Substitutions in a nanobody against a DUF4878 protein

The target is a DUF4878 domain-containing protein from Prevotellaceae.

Target sequence: MRKLLYFPVLILALACTSAPDAGELAAVAAKGCYDLLIEGKYDDYVAGRYTPDSIPDSYREQLVTNAKMFAGQQQDEHRGIKEVRIVNAKADTARHTAQVFLVFSYGDSTSEEVMVPMVEHRGVWKMK

Starting nanobody, numbered sequentially rather than by an antibody scheme: QVQLVETGGGLVQPGGSLRLSCTASGFTFRFYYMNWVRQAPGKGLEWLSSISPAGGFITYADSVKGRFTISRDNAKNTLYLQMNSLQPDDTAVYFCAREENLFSDISFDYWGQGTQVTVSS

Folding the sequences together gives this model.
Amino acid sequence: MRKLLYFPVLILALACTSAPDAGELAAVAAKGCYDLLIEGKYDDYVAGRYTPDSIPDSYREQLVTNAKMFAGQQQDEHRGIKEVRIVNAKADTARHTAQVFLVFSYGDSTSEEVMVPMVEHRGVWKMK
Amino acid sequence: QVQLVETGGGLVQPGGSLRLSCTASGFTFRFYYMNWVRQAPGKGLEWLSSISPAGGFITYADSVKGRFTISRDNAKNTLYLQMNSLQPDDTAVYFCAREENLFSDISFDYWGQGTQVTVSS
């Protein structure tokens, strides 16, 4: 057991091959979804939300319409979300969930920290 | 201790409008999906609308889509429901409900006491 702790070359190789932390994967997914929202790619933004394996087109259209309204509200209230930055993430691998903490930087020079609850479904992190 | 307090209910004529507020305390409001649910006299609970912690995901029940607008102000720990074109069958007690954020299933773990909305001529 102690001899495995003396693989400094192997430790370097393991560091080079280490799988990303689940919280990091969830955080990248959450930030990526809000980057799509900022870019006006609302269909792709909505695809980042966890839904049952299939949903009616009318439900998807509702999600897209409401995403557009949200972006419009952010434009009106704050001059839009201009940047999203990852602050932290806390994963619960047993529950396949994570809490991702982001900062939105607004066009009016204010900012807001938000938490995005995430779920992992079939190896993909989605916004709950 | 989590508290949710609804205000803004009252008596309104058909075709009128009301704005409900739900003030949250005892938890980090901006971390939770929030929901509006109503109960008409002698009826079960009817879910109306959901809004994500950041406000980016909003859904409505078909019965209120186009007439009701959910919103939140995370700086004020307050959830809102703007209700337009009210009709007598909108008469109900309106509750705000917090959605738990630790599990993948959807459940509402805390509820307000409710506010009465009455629509009659």

All structures and binding effects described here are computed predictions, not measurements.

The first mutant carries Phe31Arg in the binder's CDR1 and is predicted to be harmful relative to the starting design, our initial reference. Phe31 rests against target Phe101 and Met115, whereas the arginine version cannot be placed reliably on the target. A charged side chain is probably a poor partner for these nonpolar residues.

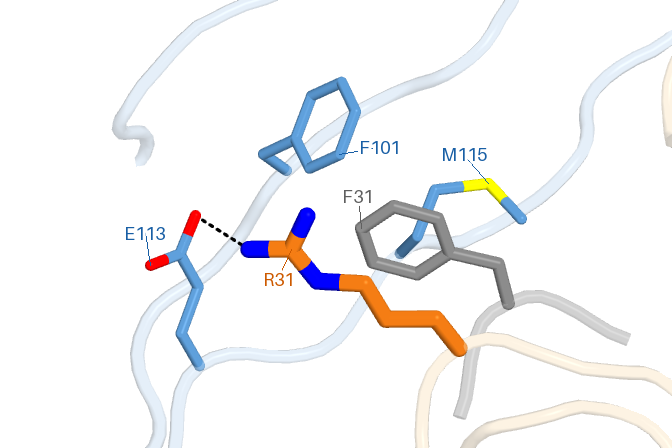
Phe31Arg near target Phe101, Glu113 and Met115, with the old side chain gray, the new one orange and target residues blue. Throughout, dashed lines are the polar contacts of just the one model drawn; only those that persist from model to model count as bonds in the text.

Gly56Ser, in CDR2, is also predicted to be harmful. The glycine backbone forms a hydrogen bond with target Tyr45. With serine there is no dependable model of the complex, and that backbone contact does not explain the loss.

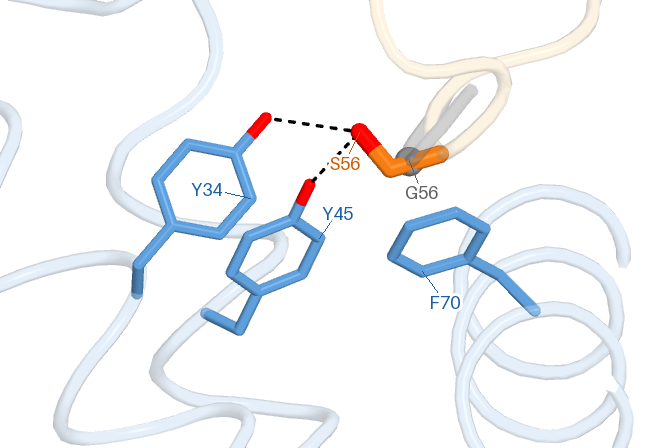
Gly56Ser with target Tyr34, Tyr45 and Phe70.

Pairing Arg30Pro in CDR1 with Glu100Ala in CDR3 is predicted to be very harmful. In the reference, Arg30 makes a salt bridge to target Glu113 and a hydrogen bond to its backbone, while Glu100 holds target Lys128 by a salt bridge and a backbone hydrogen bond. The mutant, whose placement is uncertain, lacks both charges, but either substitution could be responsible.

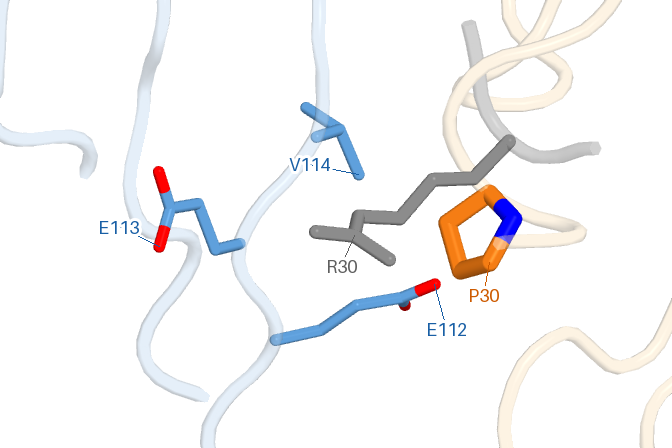
Arg30Pro with target Glu112, Glu113 and Val114.

Tyr33Gln in CDR1 with Ala54Met in CDR2 likewise gives a strongly harmful prediction. Tyr33 lies against target Pro117 and Lys128 and hydrogen bonds to the lysine's backbone, and Ala54 touches target Phe104 and Val114. No convincing complex emerges for the mutant. Losing the ring, crowding position 54 or both could account for this.

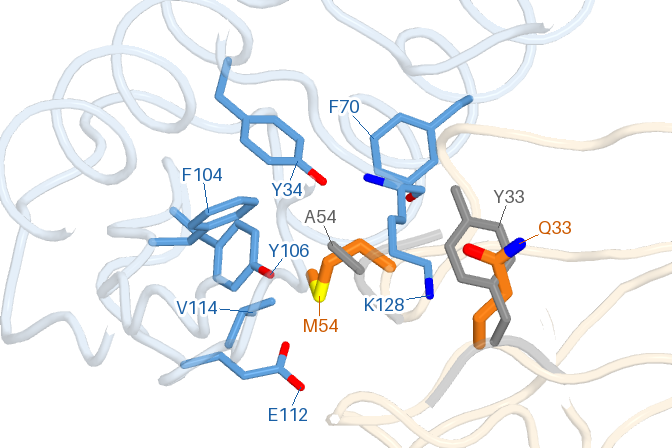
Ala54Met and Tyr33Gln with target residues including Phe70, Phe104, Val114 and Lys128.

Gly56Tyr is predicted to be helpful. The backbone bond to target Tyr45 remains, and the new side chain reaches target Tyr34, Leu37, Phe70, Ala71, Gln74, Ile81 and Phe104. It seems to fill a largely hydrophobic pocket that neither glycine nor serine could occupy.

Nearby, binder Phe31 gains contact with target Glu113, binder Tyr33 gains a hydrogen bond to target Arg49, and binder Phe57 trades target Tyr45 and Met127 for Leu63. Binder Arg30 loses its salt bridge. This mutant becomes the reference.

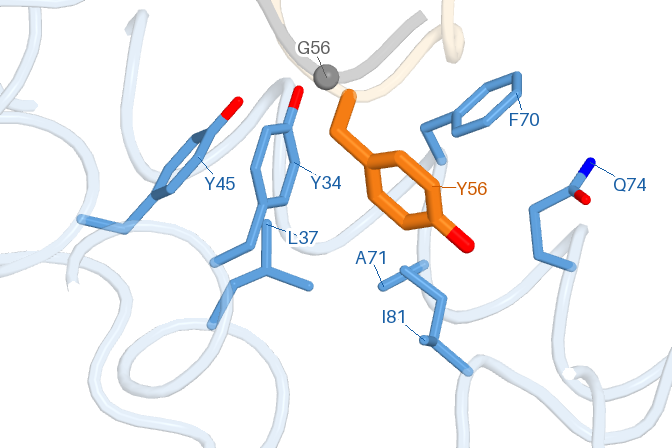
Gly56Tyr with target Tyr34, Leu37, Tyr45, Phe70, Ala71, Gln74 and Ile81.

In CDR3, the prediction for Ser104Met is helpful too. Serine only grazes target Thr97, Val119 and Lys128, while methionine settles against Val119. A longer, nonpolar side chain plausibly covers that valine better. Met104 joins Tyr56 in the reference.

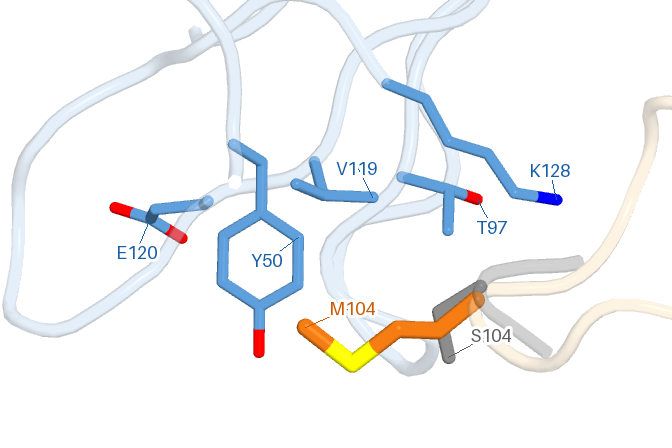
Ser104Met with target Tyr50, Thr97, Val119, Glu120 and Lys128.

Next door, Phe103Tyr is predicted to be harmless, leaving the design about level. Either ring lies against target Arg95, and the backbone bond to target Lys128 persists. The added hydroxyl finds no evident partner, and the reference keeps phenylalanine.

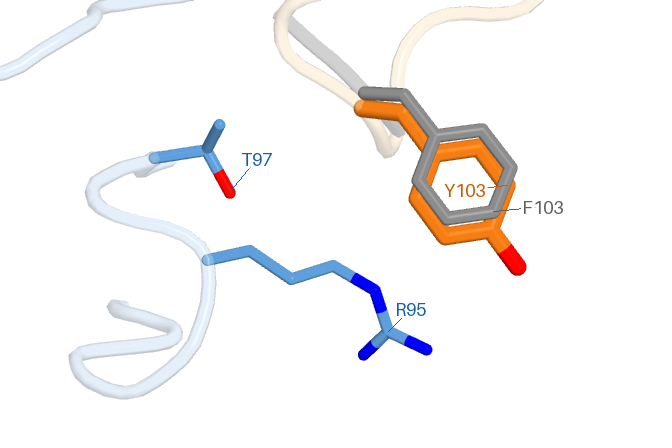
Phe103Tyr with target Arg95 and Thr97.

Ser52Tyr, in CDR2, is predicted to be severely harmful. The serine makes only glancing contact with target Arg49, and the tyrosine mutant has no trustworthy bound arrangement. A lightly engaged position need not have room to spare, and a ring here may push the surfaces apart.

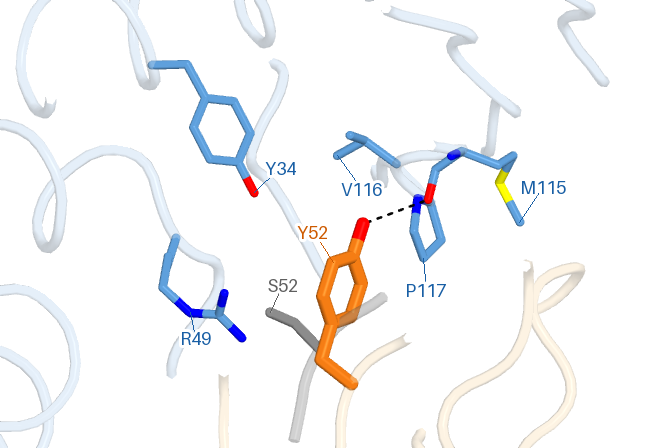
Ser52Tyr with target Tyr34, Arg49, Met115, Val116 and Pro117.

Together, the CDR3 substitutions Asn101Thr and Met104Ser are predicted to be very harmful. Threonine preserves the asparagine's contact with target Met115 but loses its hydrogen bond to target Gln99. Serine gives up the methionine's packing against target Val119, returning to a light touch. Binder Tyr56 picks up target Phe104, which does not compensate. Undoing the earlier gain at binder position 104 probably contributes, and the missing hydrogen bond may add to the cost.

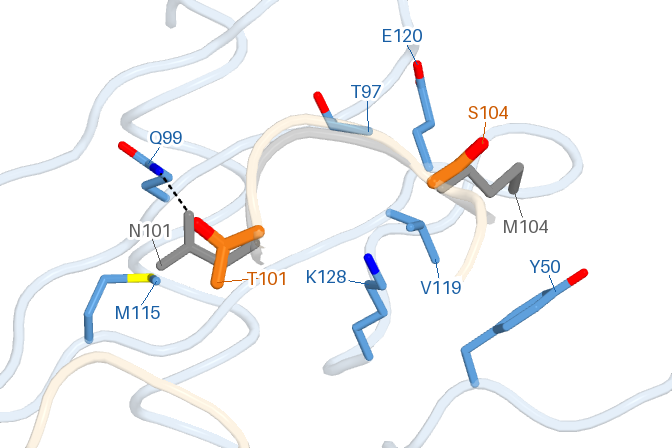
Met104Ser and Asn101Thr with target residues including Gln99, Met115 and Val119.

For Met104Asp, the predicted effect is strongly harmful. A short, charged group replaces the side chain that covers target Val119, and the complex can no longer be modelled with confidence. The order of methionine, then serine, then aspartate suggests a site that rewards nonpolar contact and resists burying a negative charge.

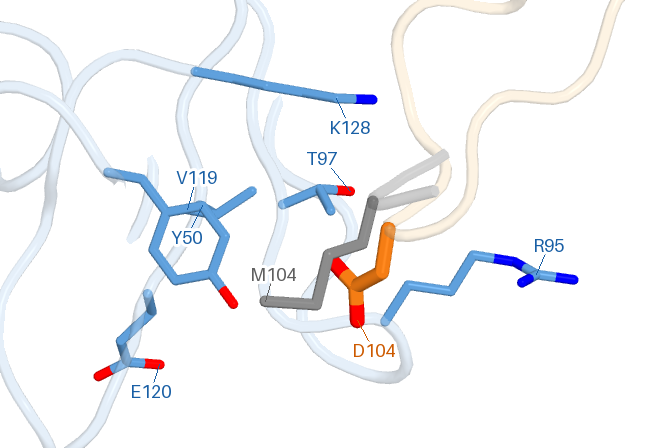
Met104Asp with target Tyr50, Arg95, Thr97, Val119, Glu120 and Lys128.

A mutant combining Pro53Leu in CDR2 with Phe103Glu is predicted to be highly harmful. Pro53 just brushes target Met115 and Pro117, while Phe103 leans on target Arg95 and bonds through its backbone to target Lys128. Glutamate might seem a natural partner for arginine, yet no reliable pose results. The loss of the aromatic ring cannot be separated from a possible change in CDR2 shape.

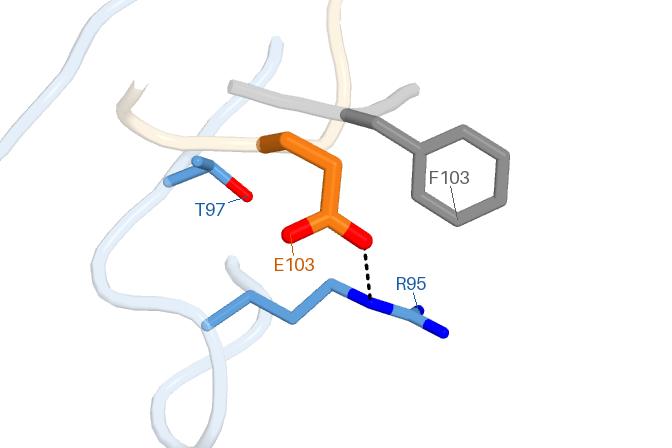
Phe103Glu with target Arg95 and Thr97.

Phe31Tyr with Tyr56Met is also predicted to be very harmful. In the current reference, Phe31 contacts target Phe101, Glu113, Val114 and Met115, and Tyr56 occupies its pocket. The mutant's contacts are too uncertain to read. A hydroxyl may be unwelcome at position 31, or flexible methionine may fill the pocket less well than a ring, but neither is tested alone.

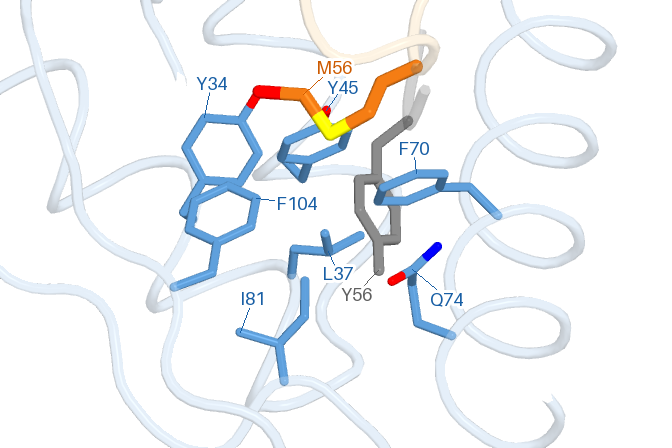
Tyr56Met with target Tyr34, Leu37, Tyr45, Phe70, Gln74, Ile81 and Phe104.

Tyr33Asp on its own is predicted to be severely harmful. Tyrosine supplies packing against target Pro117 and Lys128, plus hydrogen bonds to target Arg49 and the Lys128 backbone. Aspartate yields no credible complex despite those positive neighbors, which suggests that the ring's reach and surface matter more than complementary charge.

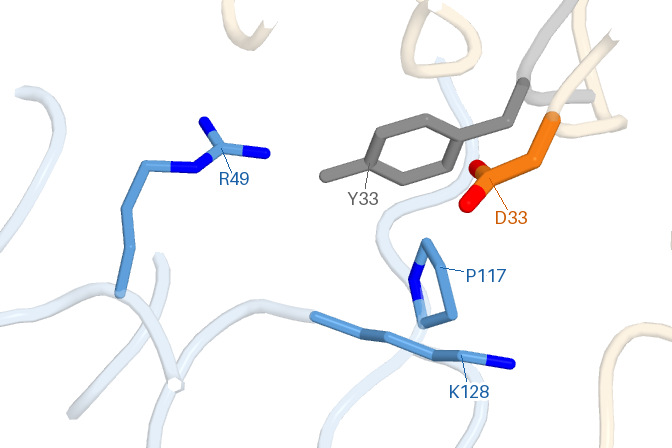
Tyr33Asp with target Arg49, Pro117 and Lys128.

A strongly harmful effect is predicted for Ile58Phe in CDR2. Both residues touch target Asn66 and bond to it through the backbone, but phenylalanine loses the contact with target Phe70. Binder Phe31, Ala54 and Tyr56 also lose packing against target Val114, Phe104 and Tyr45, respectively. The bulkier side chain appears to disturb the fit well beyond its own site.

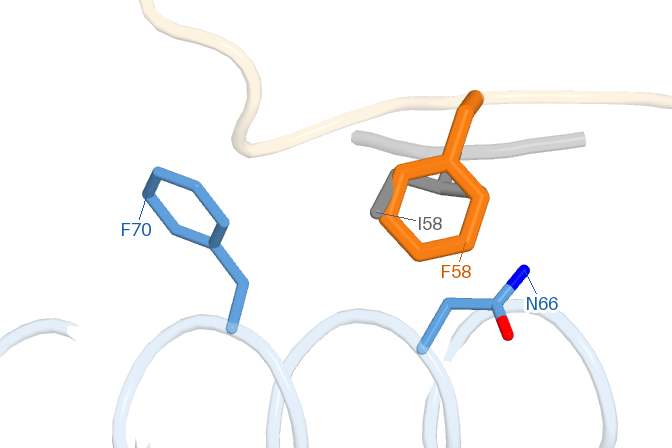
Ile58Phe with target Asn66 and Phe70.

Ala54Asp plus Met104Asp is predicted to be very harmful. Both put charge where the reference meets nonpolar target residues, Phe104 and Val114 for the alanine and Val119 for the methionine, and the binding mode becomes uncertain. Since Met104Asp is already very damaging alone, this says little about position 54.

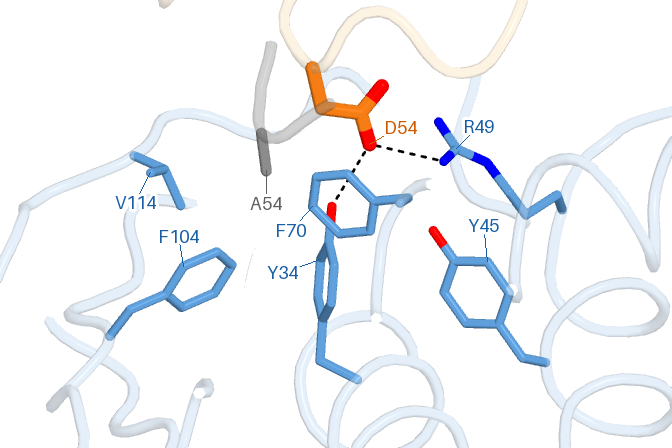
Ala54Asp with target Tyr34, Tyr45, Arg49, Phe70, Phe104 and Val114.

Glu99Ala, in CDR3, is predicted to be highly harmful. The glutamate scarcely reaches target Lys128, yet without it the nanobody finds no well-defined position. Direct contacts do not explain this, although the residue might support the loop or attract the lysine from a distance.

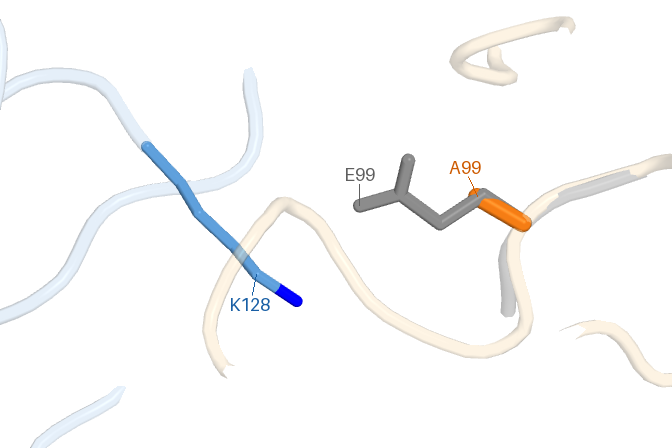
Glu99Ala laid onto the reference's pose, with target Lys128.

Combining Tyr33Asp with Tyr56Phe gives another strongly harmful prediction. The mutant removes the side chain that engages target Arg49, Pro117 and Lys128, along with the hydroxyl of the pocket-filling ring, and it cannot be positioned reliably. Tyr33Asp alone does comparable damage, so the value of that hydroxyl remains unknown.

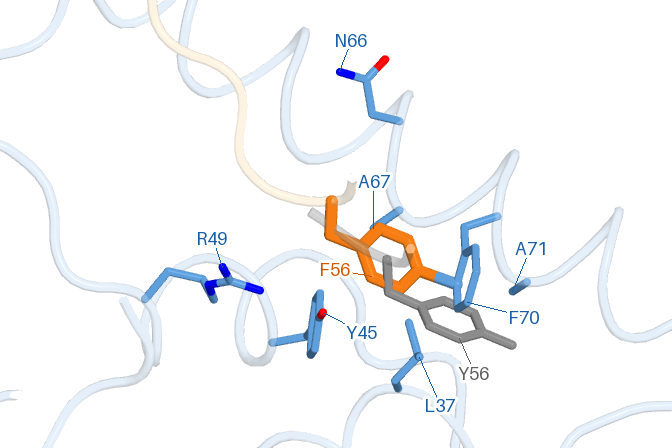
Tyr56Phe with target residues including Leu37, Tyr45, Phe70 and Ala71.

Ala54Val together with Phe103Tyr is predicted to be very helpful. Valine keeps the alanine's contacts with target Phe104 and Val114 and adds target Phe70, while Tyr103 meets target Arg95 and Lys128 just as phenylalanine does. Binder Ile58 gives up target Phe70, and binder Asn74, in the framework, loses a hydrogen bond to target Glu112. Because Phe103Tyr alone is neutral in the same reference, valine probably supplies the gain through a snugger hydrophobic fit, though the two could cooperate. Both are retained.

This mutant is the best design overall and is predicted to be far better than the start, from which it differs by Ala54Val, Gly56Tyr, Phe103Tyr and Ser104Met.

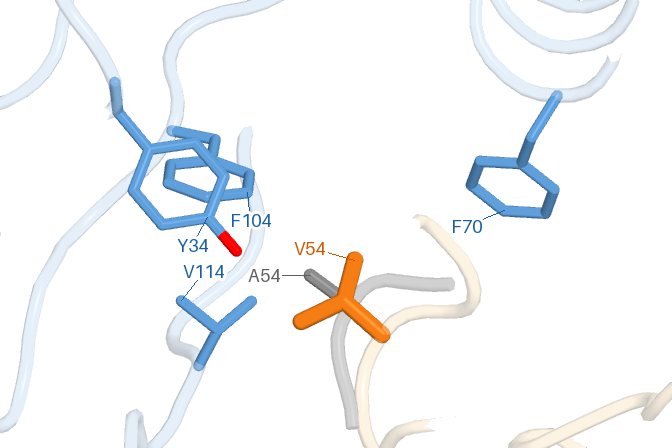
Ala54Val with target Tyr34, Phe70, Phe104 and Val114.

Final nanobody: QVQLVETGGGLVQPGGSLRLSCTASGFTFRFYYMNWVRQAPGKGLEWLSSISPVGYFITYADSVKGRFTISRDNAKNTLYLQMNSLQPDDTAVYFCAREENLYMDISFDYWGQGTQVTVSS

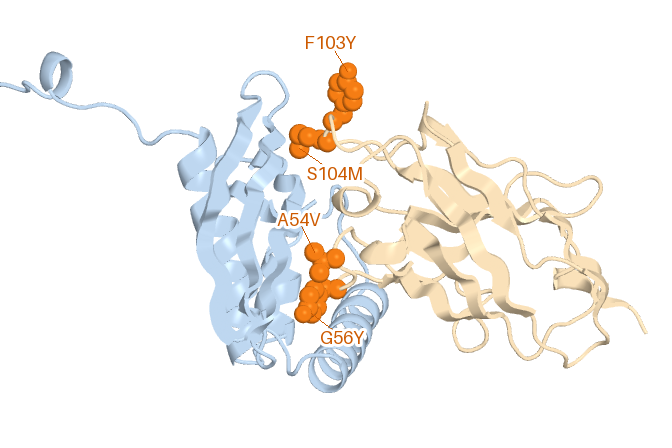
The whole final complex, with the target pale blue, the binder pale orange and side chains that differ from the start as orange spheres.

The predictions favor a binder that covers this target's nonpolar patches with side chains of suitable size. That means tyrosine at 56 in the pocket around target Tyr34, Leu37, Tyr45 and Phe70, a compact valine at 54 against target Phe70, Phe104 and Val114, and methionine at 104 over target Val119. They also favor keeping binder Phe31 on target Phe101 and Met115, and binder Tyr33 among target Arg49, Pro117 and Lys128. Either phenylalanine or tyrosine serves at 103, beside target Arg95. Backbone hydrogen bonds complete the interface, from binder Ile58 and Tyr60 to target Asn66 and Gln62, and from CDR3 to target Lys128.

The predictions disfavor arginine at binder position 31, aspartate at 33 or 104, serine at 56, bulky rings at 52 or 58, and trimming Glu99 to alanine. Extra bulk appears to pay only where the target has room for it, and a residue with little direct contact is not necessarily free to change.